Engineer: The target is a putative transcriptional regulator: MGSYFVYDQIKKEELIRSLTDQLTVLRTKAEVSQEQLALVIGISRQTYSTIETKKKQMSWQIYMALILYFNSNEKTKKLLHTIVEVPDGIKD

The starting antibody Fv, numbered sequentially along each chain, is: VH: EVQLVESGGGVVQPGGSLRLSCVASGFTVSNAFMNWVRQAPGKGLEWVAFVRYSESQKYYAESVRGRFTISRDDSKNTVFLQMDSLRPEDTAIYYCAKLEIGLSGRHIILVLEHWGQGTLVTVSS VL: QSALTQPASVSGSPGQSITISCTGTTSDVGRLDYLSWYQQHPGKAPKAIIFDVSQRPSGISNRFSGSKFGNTASLTISGLQAEDEADYYCAAPYENFKWLFGGGTKVTVL

Here is the predicted structure of the unmutated complex.
Amino acid sequence: MGSYFVYDQIKKEELIRSLTDQLTVLRTKAEVSQEQLALVIGISRQTYSTIETKKKQMSWQIYMALILYFNSNEKTKKLLHTIVEVPDGIKD
Amino acid sequence: EVQLVESGGGVVQPGGSLRLSCVASGFTVSNAFMNWVRQAPGKGLEWVAFVRYSESQKYYAESVRGRFTISRDDSKNTVFLQMDSLRPEDTAIYYCAKLEIGLSGRHIILVLEHWGQGTLVTVSS
Amino acid sequence: QSALTQPASVSGSPGQSITISCTGTTSDVGRLDYLSWYQQHPGKAPKAIIFDVSQRPSGISNRFSGSKFGNTASLTISGLQAEDEADYYCAAPYENFKWLFGGGTKVTVL
């Protein structure tokens, strides 16, 4: 696992912003509700909504869960790699 | 309302350098996905470079990688293309373009929606 | 040679329908996901006329329609008019915000 997913705080914030700004687009492409996506990644719908509306920044753990979800979902995998800066080691 | 105005084109010898500017109005470049696209005389369009709102995410066409650098000055709402080691095949009109990403119903908006008028770069001896 | 192949030219008479093809020739763009079309009149910047294969931006005439089948997208211009005489480019994004343009098609109105 070398250096994969090891980032300083500035880079983590950039990666989180890149994903956050595209959450509505990606979730719509995945054809899931906020409630459904929140369930999949193990948080409340209310917490997910505050993240998607940018009222609260997601944690790095939530970030990693969302990246895993969208990269594992065939509906969103290509779009994720097109419009979001993905961490090193995440393959299309 | 959205406007992009390119400048900085001119005539330069092979191996020379030029810096193009793209001044934006009607939106903030620090919140945008900005691109350069070029068109050689009588030829088609070729995507050249991209910068996301933060300068940490930049991408280039292979034909210009290592020679061109895209950057921004957010205080002047301006995007730049620094072009070094210029070659005759870099002769083109260079357009600044804003990428729109979003939704139209369930359809994905992913399109170069706003373009400037272009600035001509000629590389010849 | 572009990975998106278009015919060099297409012509039609006023009132006719014409179709411009755009075929993906590599794995990067072969599915033509999120394909867009651009119209360019001489001396002018390109103008987006179709996004997401078939959707029209606001202000674009419904005479322009897009579709795809397999690895080929099509732009159809119905009711051809003199002002439609221009160059037309398909374009597809792929990984990391990169774009490929087709070689372009010159439309001539006879």

Analyst: All structures and binding outcomes here are computed predictions, and none is an experimental measurement.

Engineer: What does heavy S54→E in CDR-H2 do?

Analyst: It is predicted to weaken binding, so the starting design remains the incumbent. Serine grazes target E14, while glutamate finds no lasting partner. Nearby heavy residues gain contacts with target E14 and S18, but heavy L103 loses target T24. Repulsion between the new acid and E14 is a plausible cause.

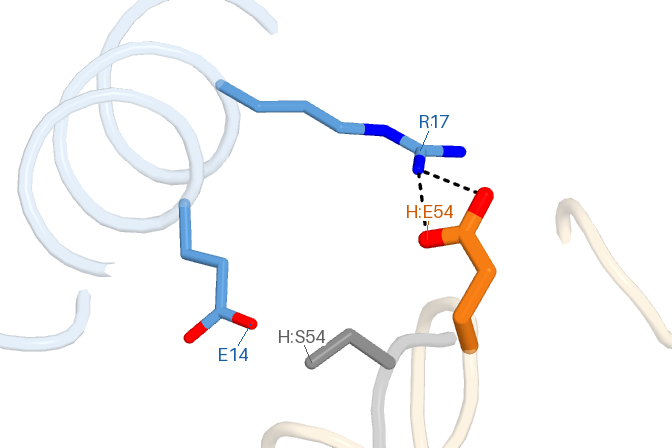
Heavy S54→E, with the old side chain gray, the new one orange, and target E14 and R17 blue. Dashes in these pictures mark polar contacts in a single prediction; the discussion ignores those that don't recur across predictions.

Engineer: And heavy F33→Y in CDR-H1?

Analyst: The modelled interface improves, and this becomes the incumbent. Phenylalanine only brushes target Q22, whereas tyrosine hydrogen-bonds to it. The added hydroxyl probably gives that helix residue's amide a partner while preserving the ring's fit.

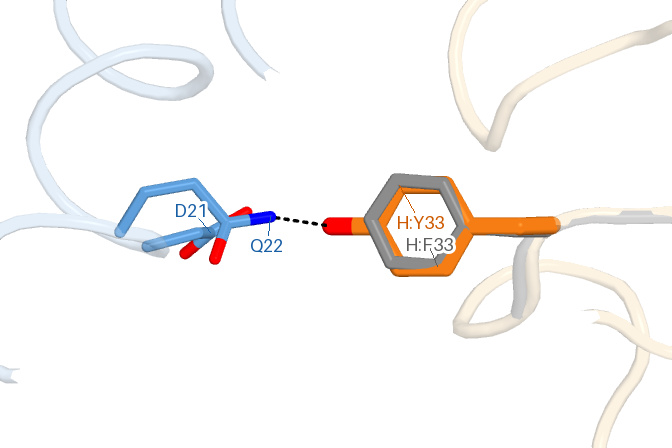
Heavy F33→Y beside target D21 and Q22.

Engineer: How does heavy Y53→R in CDR-H2 fare?

Analyst: Predicted binding weakens, and the edit is dropped. Tyrosine rests against target R17. Arginine instead packs against target D21 and forms a salt bridge with it, but also approaches the positive target K54. That repulsion, perhaps with the lost packing, may outweigh the bridge.

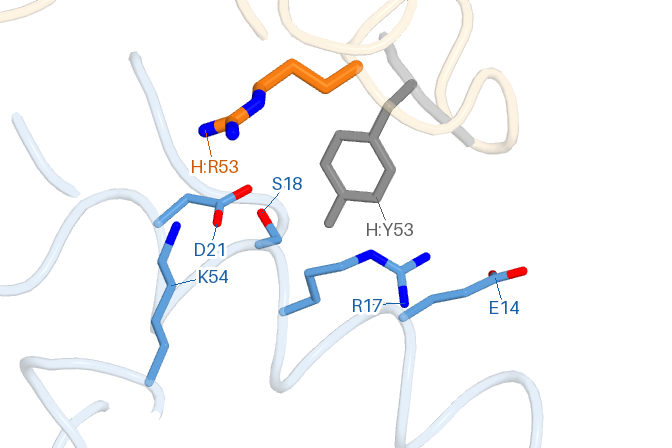
Heavy Y53→R among target R17, D21 and K54.

Engineer: What about light Y94→F with light F97→M, both in CDR-L3?

Analyst: The modelled interface holds about level, so the incumbent stays. Either ring at light 94 only skims target T82. Methionine at light 97 keeps phenylalanine's packing against target I83 and its hydrogen bond to T82. That bond joins two backbones, so it can survive a change of side chain.

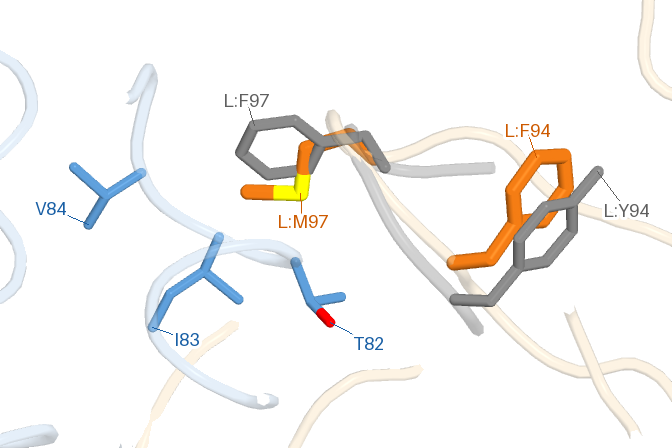
Light Y94→F and F97→M near target T82, I83 and V84.

Engineer: Suppose heavy Y53→N comes with light Y34→Q in CDR-L1?

Analyst: The modelled interface deteriorates sharply, and neither edit is kept. In the incumbent, heavy Y53 lies against target R17 and light Y34 against target L79. The variant has no reliable placement, so its contacts are unknown. Trading two broad rings for smaller amides probably costs packing, but neither edit can be blamed alone.

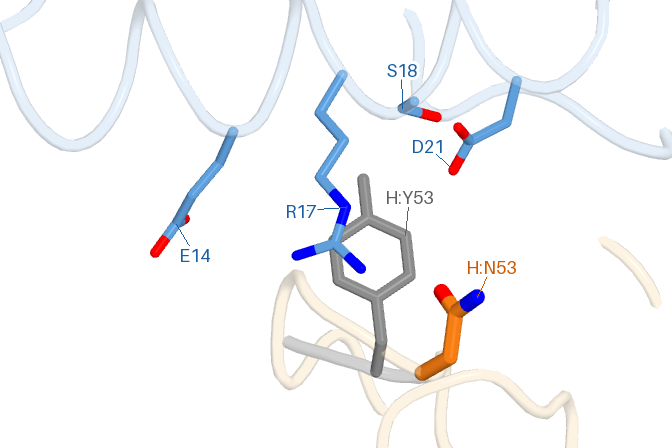
Heavy Y53→N, overlaid on the earlier design's pose, with target E14, R17, S18 and D21.

Engineer: What follows from heavy R52→D in CDR-H2?

Analyst: It is predicted to weaken binding greatly, so arginine stays. Arginine hydrogen-bonds to target S18 and forms a salt bridge with target D21. Aspartate holds no stable contact, and heavy S56 loses its bond to target E14, although heavy Y53 gains packing against D21. A short acid seems poorly suited to facing the acidic D21.

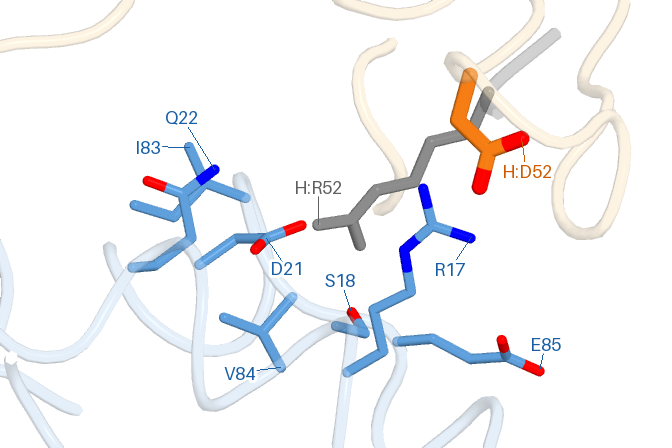
Heavy R52→D with target S18, D21 and E85.

Engineer: And heavy G102→D in CDR-H3, together with light Y34→N?

Analyst: Predicted binding is much weaker, and the incumbent stands. Heavy G102 sits lightly against target V25, and light Y34 covers target L79. The variant cannot be positioned with confidence. A charge beside valine, reduced loop flexibility or the missing ring could each be responsible.

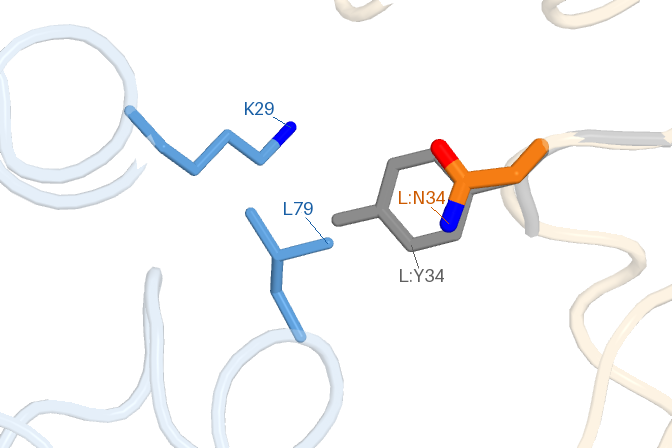
Light Y34→N, superimposed on the earlier design's pose, with target K29 and L79.

Engineer: How about heavy I101→W in CDR-H3 plus light P93→I in CDR-L3?

Analyst: The modelled interface deteriorates severely, and both are discarded. Heavy I101 and light P93 pack against adjacent target residues, I83 and T82 respectively. No trustworthy arrangement emerges for the variant. Tryptophan may be too bulky, or losing proline may reshape the light loop; this step cannot separate the two.

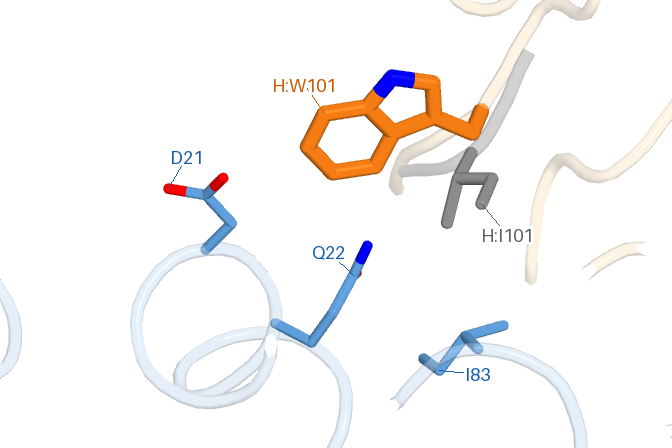
Heavy I101→W beside target D21, Q22 and I83.

Engineer: What happens with heavy R52→H and, in CDR-H3, heavy R106→H?

Analyst: Predicted binding is essentially unchanged, and the incumbent is retained. Histidine at heavy 52 gives up the bond to target S18 and the bridge to target D21, which it merely grazes, while heavy Y53 gains packing there. Heavy 106 skims target T28 either way. The bridge thus looks dispensable, suggesting that aspartate's earlier cost comes more from its charge or small size.

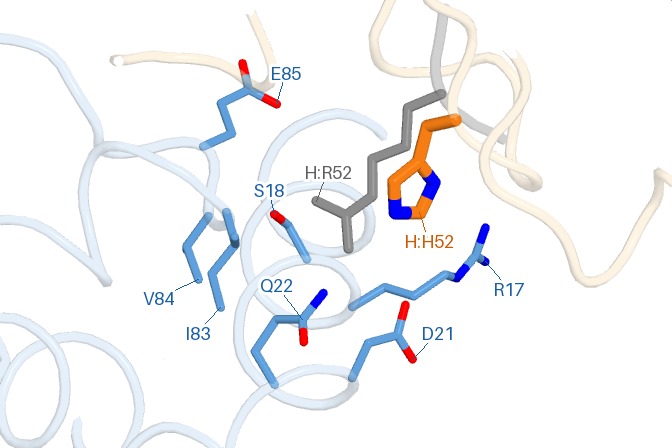
Heavy R52→H with target R17, S18 and D21.

Engineer: What of heavy Y53→F with light G30→D in CDR-L1?

Analyst: The pair is predicted to strengthen binding and joins the incumbent. Phenylalanine keeps the packing against target R17 without the hydroxyl. Light D30 settles against target K78, where glycine had no regular contact, and an acid plausibly suits that lysine. Elsewhere, light D33 loses its salt bridge to K78, light R31 gains one to target D92, and heavy R52 nears the like-charged R17. Neither edit can take sole credit.

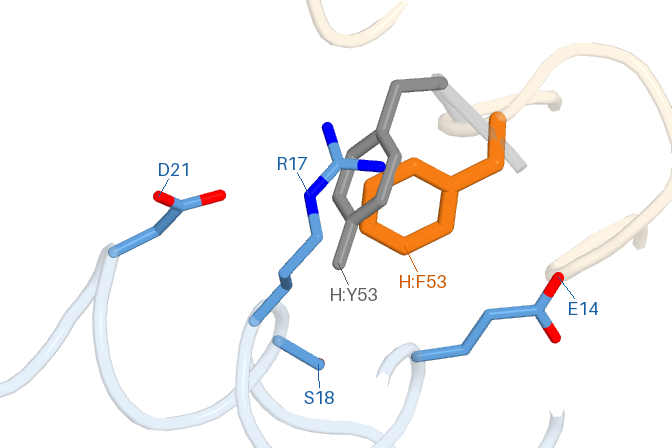
Heavy Y53→F among target E14, R17, S18 and D21.

Engineer: And heavy Q57→M in CDR-H2 with light R31→L in CDR-L1?

Analyst: The modelled interface improves, so both carry forward. Methionine replaces glutamine's hydrogen bond to target S18 with packing, and still lies against target E85. Leucine gives up arginine's bridge to target D92 but removes a positive charge near target K78, which it only brushes. Light F97 also loses its backbone bond to target T82. Better packing, less repulsion or both may explain the gain.

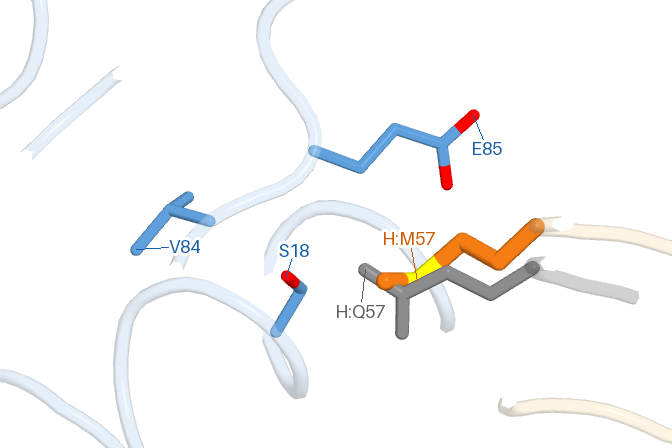
Heavy Q57→M near target S18, V84 and E85.

Engineer: Does heavy S56→P in CDR-H2 change anything?

Analyst: It is expected to weaken binding, so serine remains. Proline packs against target K11 and E14 but loses serine's hydrogen bond to E14. The hydroxyl probably suits that carboxylate better, and proline may also constrain the loop.

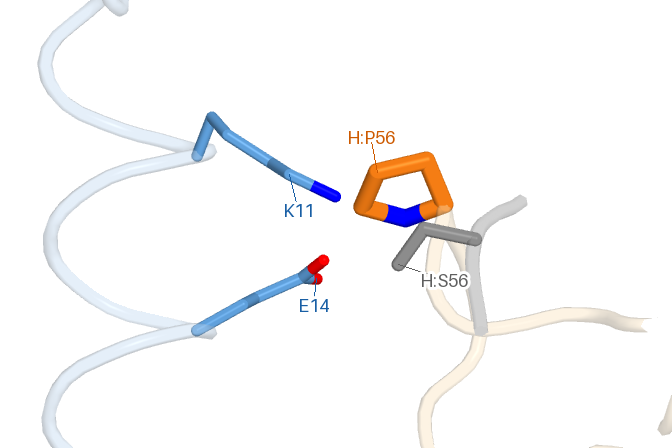
Heavy S56→P beside target K11 and E14.

Engineer: What comes of heavy F53→M with light F97→G?

Analyst: Predicted binding stays about the same, and the incumbent holds. Heavy 53 goes from packing against target E14 and R17 to grazing target D21. Light 97 goes from covering target I83 and V84 to skimming target H81 and T82. Heavy Y33 shifts from target Q22 to I83, heavy I101 also leaves Q22, and heavy S54 picks up E14. The new contacts might compensate, but they do not clearly explain why losing both rings costs so little.

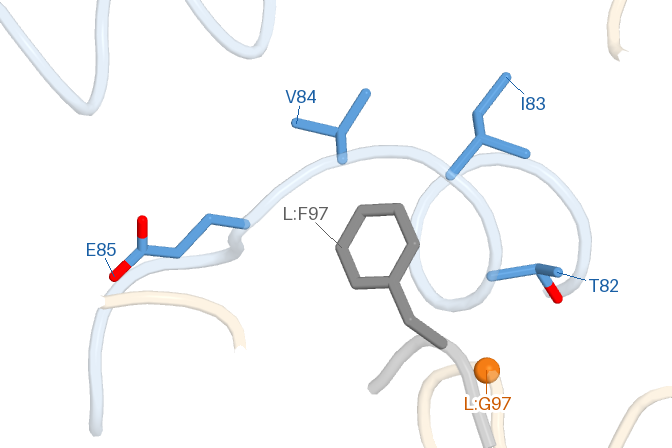
Light F97→G with target T82, I83, V84 and E85.

Engineer: And light Y94→N alone?

Analyst: The modelled interface is no better or worse, so the edit is not adopted. Both residues make only glancing contact with target H81 and T82, suggesting a tolerant edge position. Light E95 gains packing against H81 and a salt bridge to target K91, without evident benefit.

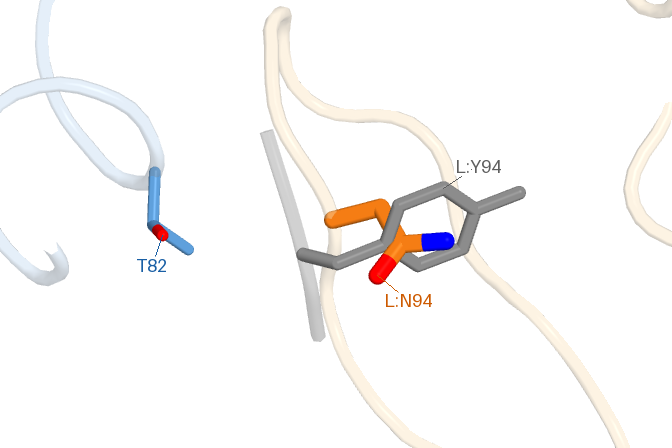
Light Y94→N beside target T82.

Engineer: How do heavy M57→N and heavy I101→Y fare together?

Analyst: They are predicted to weaken binding and are set aside. Asparagine loses methionine's packing against target S18 and E85. Tyrosine keeps isoleucine's contacts with target Q22 and I83, adding a hydrogen bond to Q22 and packing against target V25. CDR-L3 gains bonds to target T82 and K91, but heavy F53 leaves target R17 and heavy S56 loses its bond to target E14. The CDR-H2 losses may dominate, though either edit could cause them.

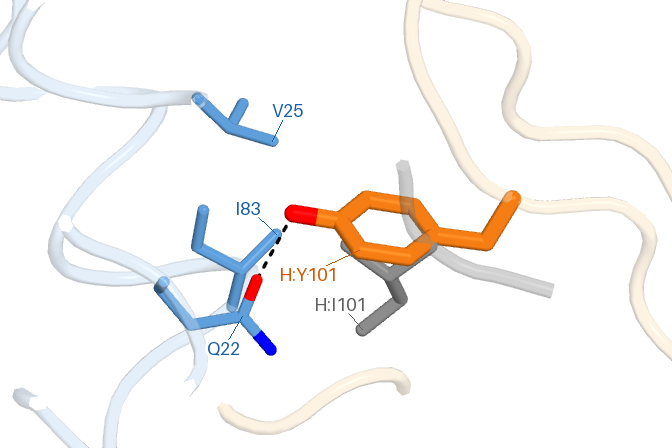
Heavy I101→Y among target Q22, V25 and I83.

Engineer: Which design is best overall?

Analyst: The incumbent carrying heavy F33→Y, Y53→F and Q57→M with light G30→D and R31→L. It has a confidently modelled interface and is predicted to bind far better than the start.

Its sequence is: VH: EVQLVESGGGVVQPGGSLRLSCVASGFTVSNAYMNWVRQAPGKGLEWVAFVRFSESMKYYAESVRGRFTISRDDSKNTVFLQMDSLRPEDTAIYYCAKLEIGLSGRHIILVLEHWGQGTLVTVSS VL: QSALTQPASVSGSPGQSITISCTGTTSDVDLLDYLSWYQQHPGKAPKAIIFDVSQRPSGISNRFSGSKFGNTASLTISGLQAEDEADYYCAAPYENFKWLFGGGTKVTVL

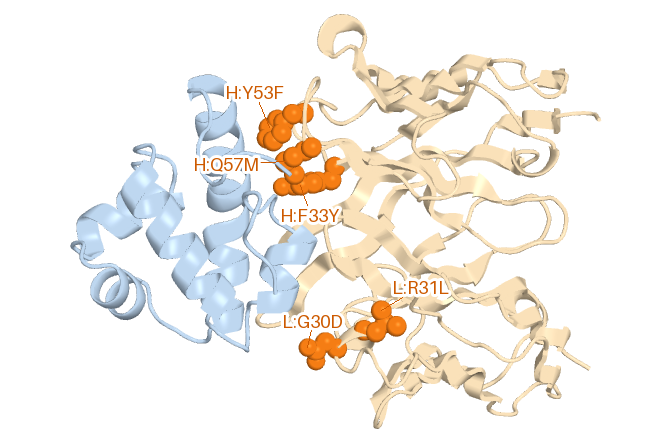
The final complex, with the target pale blue, the binder pale orange and side chains that differ from the start as orange spheres.

Engineer: So what does this target want from a binder?

Analyst: The predictions favor a hydrophobic core, with heavy I101, L103, I108 and L110 and light Y34 and P93 covering the helical surface around target V25, L79, T82 and I83. Beside it, they favor hydroxyls at heavy 33 and 56 for target Q22 and E14, each supported by a single edit. Paired edits support phenylalanine at heavy 53, methionine at heavy 57, and an acid at light 30 with a neutral light 31 near target K78. Heavy 52 accepts arginine or histidine opposite target D21, and light 94 and 97 appear tolerant.

They disfavor acids at heavy 52 and 54, arginine at heavy 53 and proline at heavy 56. Less certainly, because those edits come only in pairs, they also argue against large rings at heavy 101 and small amides in place of light Y34.